The target is the bacterial transcriptional regulatory protein ZraR, modelled with this sequence: MADNVQVLVLDDEPLVGKRLKSVLVKMRCDVEAFDDPMAALARIDEKEFDIVITDVVMGEVDGIQVLERVRGRNPRAKVIIMSAYAMMAMARKAMERGAYDFIAKPFVPEEMRVIVAKAARDLGFDFS

The starting binder is a nanobody of 113 residues: QVQLQESGGGLVQPGGSLRLSCAASGTSISKSSYGWYRQAPGKERELVASISTFDRQIYAESVEGRFTISRDNVKNTLYLQMNSLKPEDTAMYYCRDFNSNSWGQGTQVTVSS

Predicted structure:
Amino acid sequence: MADNVQVLVLDDEPLVGKRLKSVLVKMRCDVEAFDDPMAALARIDEKEFDIVITDVVMGEVDGIQVLERVRGRNPRAKVIIMSAYAMMAMARKAMERGAYDFIAKPFVPEEMRVIVAKAARDLGFDFS
Amino acid sequence: QVQLQESGGGLVQPGGSLRLSCAASGTSISKSSYGWYRQAPGKERELVASISTFDRQIYAESVEGRFTISRDNVKNTLYLQMNSLKPEDTAMYYCRDFNSNSWGQGTQVTVSS
């Protein structure tokens, strides 16, 4: 019976995931960070996540594939897209497919905190 | 509850301009992400412009350089400035609040000579 938000972070740059995890665990989030998209997809098949934060381009797997897999398992899940400026066409497609929001890289951690807190409140968590 | 209402559509000649408005209530326009979609008869609805919670803008290639999405936090209103309009821009235009998945009822834009 966890009151914590279940969060997955996927970015093939490991430091991005590590930094976001350190920030988000302070917000009553249980965070699993991945730098391997295939490992993340396997985990998504095993466990429902409330919020998924994913880079939009990661080699052979893109953020749209992650979005569809996550929402296929949990239609209420909120997917947040991280995108470099050069990849904004893919971010647009993810938004069209039902992503919750997008954030341009580089971003400051407070920007992600704001979006995650709002997503958690929209899911019914008590994030004052 | 989030409510969105579009306005500003109409008939315009090719090369003309229109500014669409999307008035929001039940939410602050500054605290969410928004998009403008369009749907022409017989076609799928497509996202032509979006603005993130932190004001990053994305455009479909077909409107790049001609359309501008913006918002006015004081008026609680989202805008789509459409310049250099072409007949293929003819469509019903909708605004969407991505966070709440709320849609407006749409406003018709018709570009005809």

The site spans a target strand carrying Asp101 and Phe102, the preceding Tyr100, and helical surfaces that include Arg92, Met95, Val114, Ile115 and Lys118. The binder meets it with all three CDR loops and part of its framework. Numbering is sequential along each chain and follows no antibody scheme. All structures are predicted, and each outcome comes from comparing computed interfaces, not from measurement.

## Trial 1: K31S and Q57T

With K31S in CDR1 and Q57T in CDR2, the variant scores above the starting design, and both replacements are kept. Binder residue 31 only grazes target Lys118 before and after, and residue 57 makes no consistent contact in either form. Removing a positive charge near Lys118 may help, but the contacts do not explain the gain, and neither replacement is tested alone.

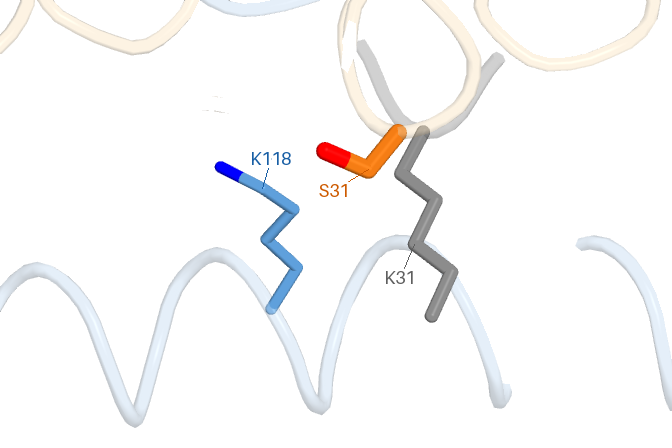
K31S beside target Lys118, with the old side chain in gray, the new one in orange and the target in blue. In every panel, a dashed line is a polar contact in that particular model; the text goes by what most predictions agree on, which may be fewer bonds.

## Trial 2: F98K

The CDR3 replacement F98K scores far below the best design so far and is dropped. Binder Phe98 rests against target Met95, whereas the lysine variant cannot be placed reliably on the target. A charged, flexible side chain is probably a poor substitute for an aromatic ring against methionine.

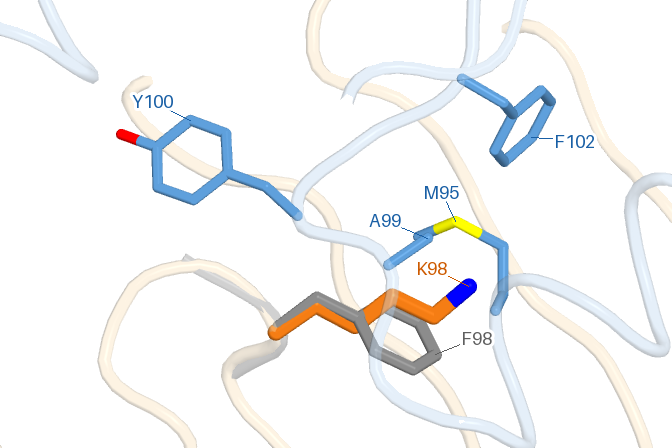
F98K laid onto the earlier pose, with target Met95, Tyr100 and Phe102.

## Trial 3: N99I

N99I, also in CDR3, scores far below the best design so far, so Asn99 stays. The binder's asparagine lies against target Tyr100 and forms hydrogen bonds with that residue, including its backbone, and with Lys118. Isoleucine makes no lasting contact, and the binder adopts a different pose. This suggests that a polar side chain here helps set the orientation.

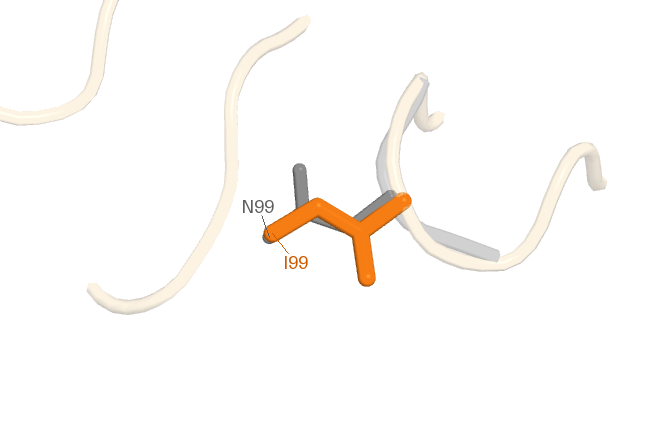
N99I with the old binder laid onto the new pose, where no target residue is near enough to be drawn.

## Trial 4: N99S

N99S scores above the best design so far and is carried forward. Binder Ser99 still lies against target Tyr100 and bonds to Lys118, but exchanges hydrogen bonding to Tyr100 for hydrogen bonding to Asp122. Elsewhere, binder Tyr37 now meets target Glu96 and bonds to its backbone, while binder Ser33 goes from bonding with target Asp101 to resting against it. The small hydroxyl side chain appears to suit the charged Lys118 and Asp122 pair.

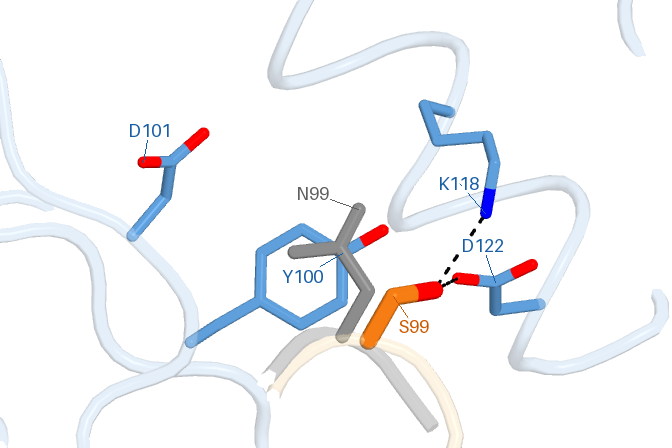
N99S among target Tyr100, Asp101, Lys118 and Asp122.

## Trial 5: F54I

In CDR2, F54I scores below the best design so far and is not adopted. Like the phenylalanine, binder Ile54 contacts target Glu111, Val114 and Ile115, and it also reaches Ile103. However, binder Ser33, Arg56 and Ile58 lose their packing with target Asp101, Ala104 and Ala91, respectively. In this background, the local fit may come at the cost of looser seating elsewhere.

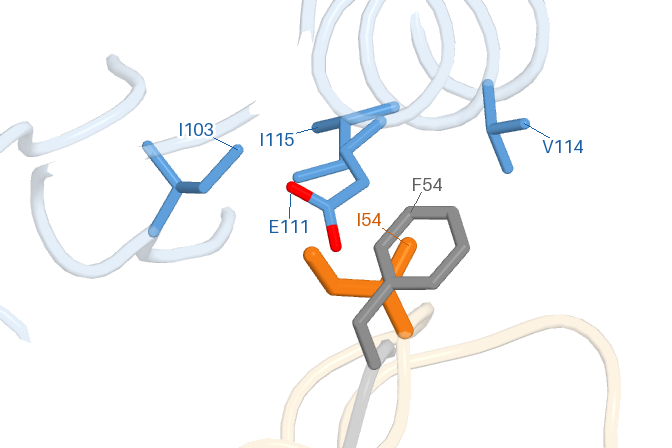
F54I with target Ile103, Glu111, Val114 and Ile115.

## Trial 6: S33I, S50R, R56H and S99N

Together, S33I, S50R, R56H and S99N score far below the best design so far, and all are discarded. The variant has no dependable predicted pose. Beforehand, binder Ser33 bonds to the backbone of target Tyr100, binder Ser50 sits at the edge of target Phe102, and binder Arg56 bonds to target Tyr85. Asn99 is compatible with a pose in earlier designs, so crowding by the larger residues at 33 and 50 is a plausible, untested cause.

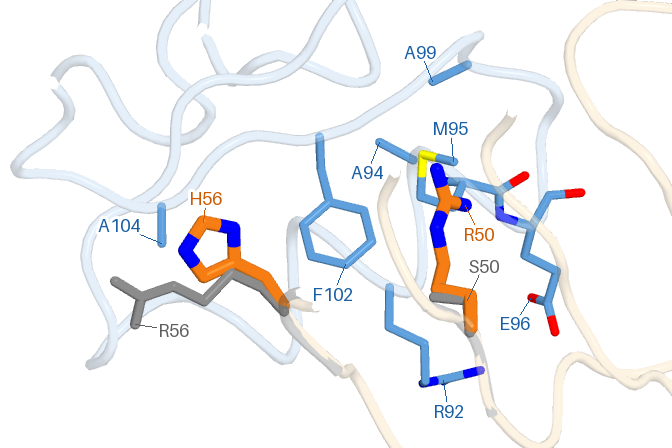
R56H and S50R laid onto the earlier pose, with target residues including Met95, Phe102 and Ala104.

## Trial 7: F98K

Now tried alongside Ser99, F98K scores far below the best design so far and is again rejected. Removing the ring that contacts target Met95 once more leaves the binder's placement uncertain. The same result in two backgrounds supports a preference for a nonpolar contact here.

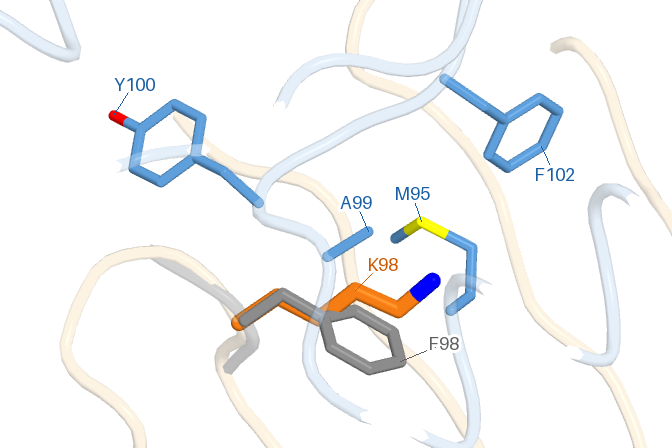
F98K superimposed on the earlier pose, near target Met95, Ala99, Tyr100 and Phe102.

## Trial 8: S52D and R96K

The pair S52D in CDR2 and R96K in CDR3 scores far below the best design so far and is not kept. Binder Ser52 sits against target Phe102, while binder Arg96 only skims target Met95, Glu96 and Gly98. No reliable complex is predicted after the change. An aspartate may be unfavorable beside the target's Phe102 ring and acidic Asp101, although its effect is not separated from that of R96K.

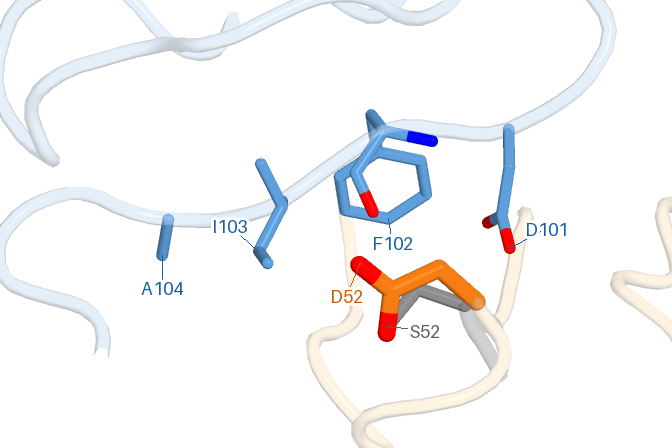
S52D laid onto the earlier pose, beside target Asp101, Phe102, Ile103 and Ala104.

## Trial 9: T53L

The CDR2 variant T53L scores below the best design so far, which retains Thr53. Leucine preserves the hydrogen bond from the binder backbone to target Asp101 and adds contact with target Ile115, but cannot make threonine's side-chain bond to Asp101. The backbone of binder Ser31 gains a bond to target Lys118, while binder Ser33 loses its packing with Asp101 and binder Tyr37 its bond to target Glu96. These losses seem to outweigh the gains.

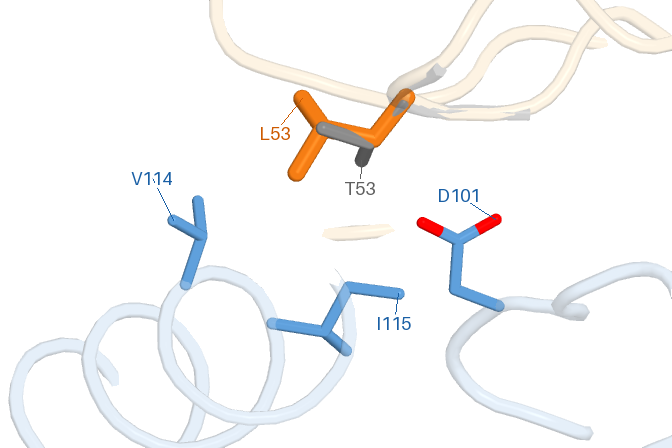
T53L with target Asp101, Val114 and Ile115.

## Trial 10: T53L and R56G

Combining T53L with R56G gives a variant that scores far below the best design so far and is set aside. Binder Leu53 reaches target Ile115, but now even its backbone bond to target Asp101 is absent. Binder Gly56 gives up arginine's hydrogen bond to target Tyr85 and its packing against Phe102 and Ala104, leaving a faint contact with Phe102. Weakening both attachments probably loosens CDR2 from the target strand.

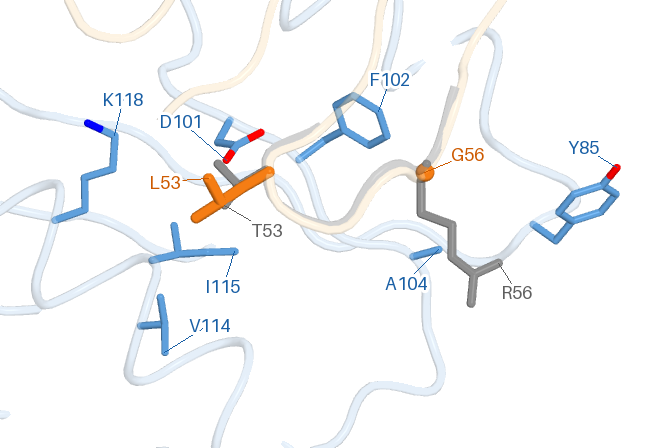
T53L and R56G with target residues including Tyr85, Asp101, Phe102 and Ile115.

## Trial 11: S31T, T53I, R56T and T57V

The set S31T, T53I, R56T and T57V scores far below the best design so far and is dropped. Binder Ile53 hardly reaches target Asp101 and forms no hydrogen bond with it, while binder Thr56 keeps target Phe102 but loses Tyr85 and Ala104. Binder Ser33 also loses its bond to the target Tyr100 backbone, and binder positions 31 and 57 remain peripheral. Lost polar anchoring is a likely cause, though no single replacement can be blamed.

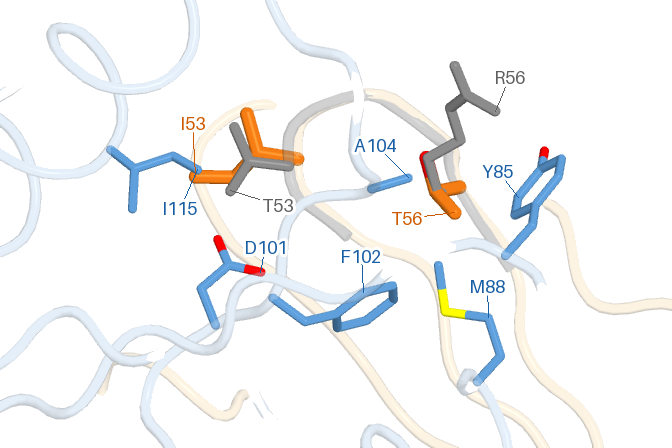
R56T and T53I with target residues including Tyr85, Asp101, Phe102 and Ala104.

## Trial 12: R56G

On its own, R56G scores below the best design so far and is not retained. Glycine again loses target Tyr85 and Ala104 and only brushes Phe102. In the framework, binder Tyr37 separates from target Glu96 and binder Leu47 from target Met95. Binder Ser33 regains its hydrogen bond to target Asp101, apparently without offsetting these losses.

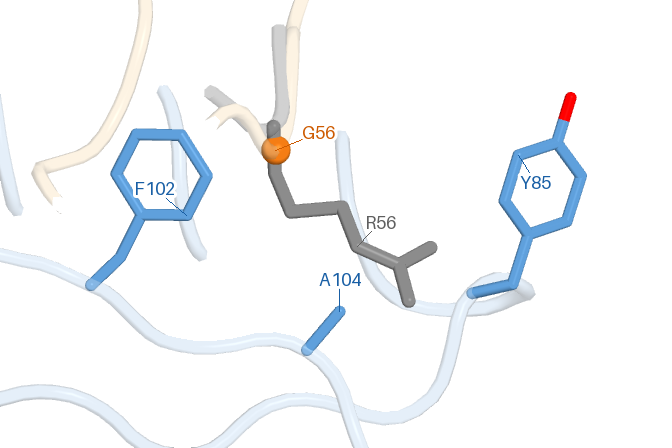
R56G near target Tyr85, Phe102 and Ala104.

## Trial 13: I29V, T53L, F54I and R56G

With I29V, T53L, F54I and R56G, the variant scores above the best design so far and takes its place. Binder Leu53 keeps the backbone bond to target Asp101 and now lies against Val114, Ile115 and Lys118. Next to it, binder Ile54 covers target Ile103, Glu111, Val114 and Ile115. Binder Gly56 has minimal contact, and position 29 has no steady contact before or after.

Each of the three CDR2 replacements lowers the score when made alone, so their effects depend on context. One interpretation is that glycine lets the loop settle both aliphatic side chains against the target helix. An indirect contribution from Val29 cannot be excluded.

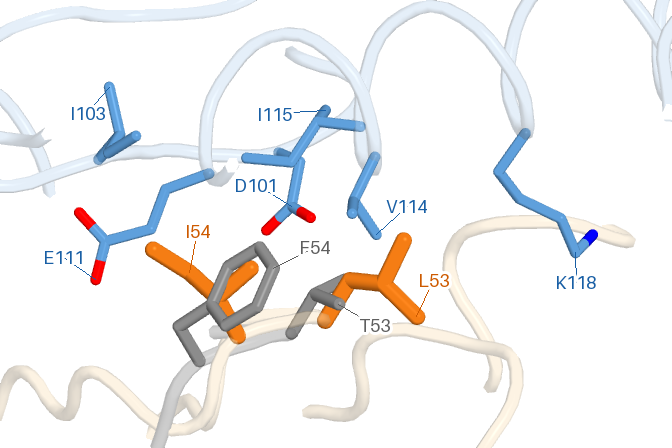
F54I and T53L with target Asp101, Ile103, Glu111, Val114, Ile115 and Lys118.

## Trial 14: S52F, L53F, I54Y and S99E

The variant carrying S52F, L53F, I54Y and S99E scores far below the best design so far and is discarded. Its position on the target is unresolved. Three adjacent aromatic residues may overfill the space that binder Ser52, Leu53 and Ile54 occupy between target Phe102 and Ile115. Binder Glu99 could also repel target Asp122, a bonding partner of the serine.

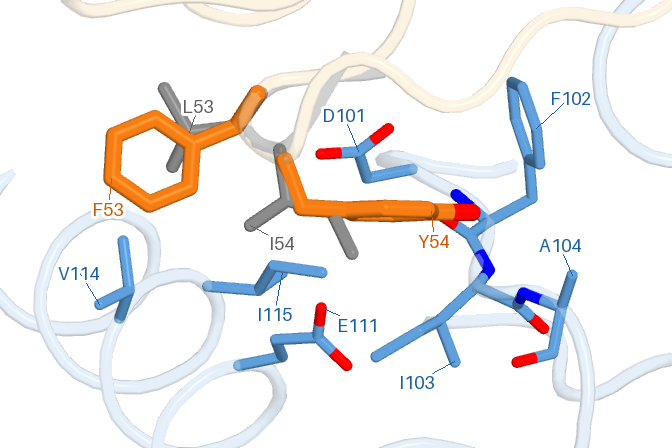
I54Y and L53F laid onto the earlier pose, with target residues including Phe102, Ile103, Val114 and Ile115.

## Trial 15: S33R, S52N, R96L and S99V

S33R, S52N, R96L and S99V jointly score far below the best design so far, and none is kept. The prediction yields no trustworthy arrangement. Valine cannot reproduce the bonds from binder Ser99 to target Lys118 and Asp122, and arginine may be too large where binder Ser33 meets the target Tyr100 backbone. The individual effects remain unknown.

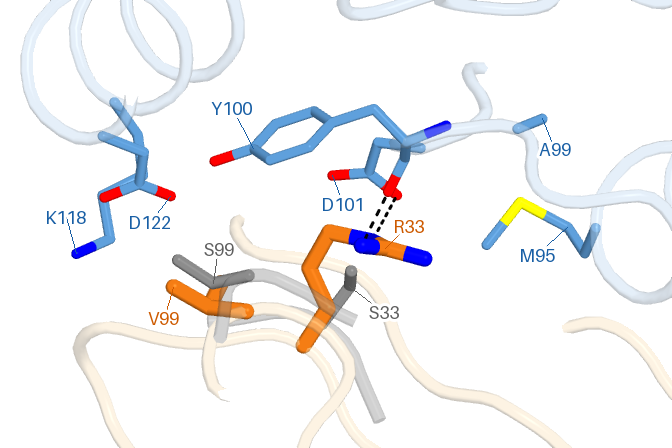
S33R and S99V with target residues including Tyr100, Asp101, Lys118 and Asp122.

## Trial 16: S31K, I54F, G56S and S99L

After S31K, I54F, G56S and S99L, the binder scores far below the best design so far, which stays unchanged. The variant cannot be positioned with confidence. Binder Lys31 and Phe54 restore starting residues, but Leu99 removes the hydroxyl that bonds to target Lys118 and Asp122. That loss would fit the N99I result, although disruption of the CDR2 combination may also contribute.

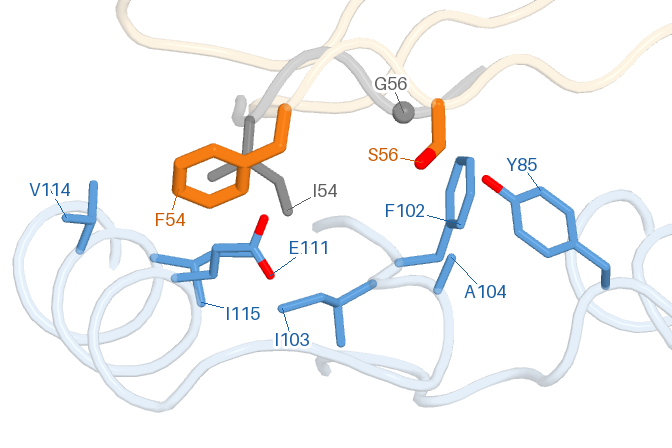
I54F and G56S with target residues including Tyr85, Phe102, Ile103 and Ile115.

## Trial 17: S52N, G56W, F98W and S99P

The combination of S52N, G56W, F98W and S99P scores far below the best design so far and is rejected. No credible pose emerges. Binder positions 52 and 56 gain bulk near target Phe102, the ring facing target Met95 grows, and proline cannot make the side-chain bonds of binder Ser99. Any of these changes could be responsible.

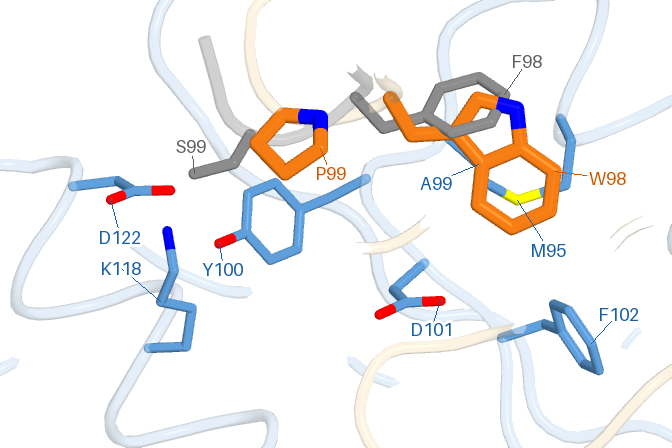
S99P and F98W with target residues including Met95, Tyr100, Lys118 and Asp122.

## The resulting design

The best design overall comes from trial 13 and scores far above the start, with a confidently predicted interface. It carries I29V, K31S, T53L, F54I, R56G, Q57T and N99S.

Its sequence is: QVQLQESGGGLVQPGGSLRLSCAASGTSVSSSSYGWYRQAPGKERELVASISLIDGTIYAESVEGRFTISRDNVKNTLYLQMNSLKPEDTAMYYCRDFSSNSWGQGTQVTVSS

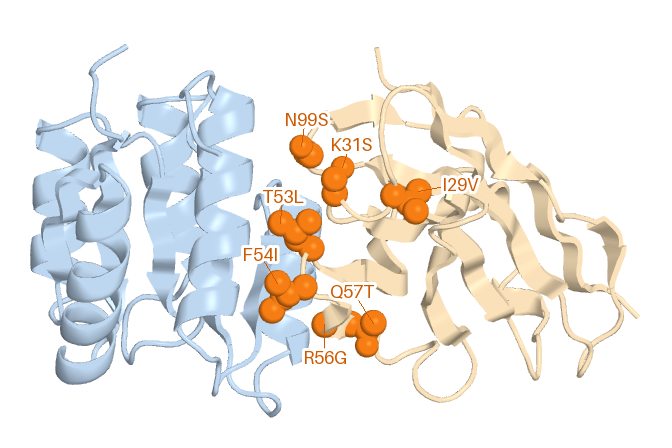
The final complex, with the target in pale blue, the binder in pale orange and side chains that differ from the start as orange spheres.

## What the predictions favor

The predictions favor a binder that covers ZraR's nonpolar surfaces and anchors beside them with hydrogen bonds. Binder Phe98 supplies an aromatic ring for target Met95, and the aliphatic binder pair Leu53 and Ile54 covers target Ile103, Val114 and Ile115. That pair is favored in combination with Gly56 and Val29, but neither member is favored alone. Binder Leu47, Ile58 and Ala60 contact the helix around target Arg92 and are never varied.

Small polar side chains suit the anchoring positions. Serine is the best residue tried at binder position 99, where it bonds to target Lys118 and Asp122. Binder Ser33 at the target Tyr100 backbone and binder Ser52 against target Phe102 also appear worth keeping, though that evidence comes from combined replacements. The same holds for the backbone bond from binder residue 53 to target Asp101.

The predictions most clearly disfavor lysine at binder position 98 and isoleucine at 99. With less certainty, they also argue against other nonpolar or acidic residues at 99, larger or charged residues at 33, 50 and 52, and a run of aromatic residues across 52 to 54.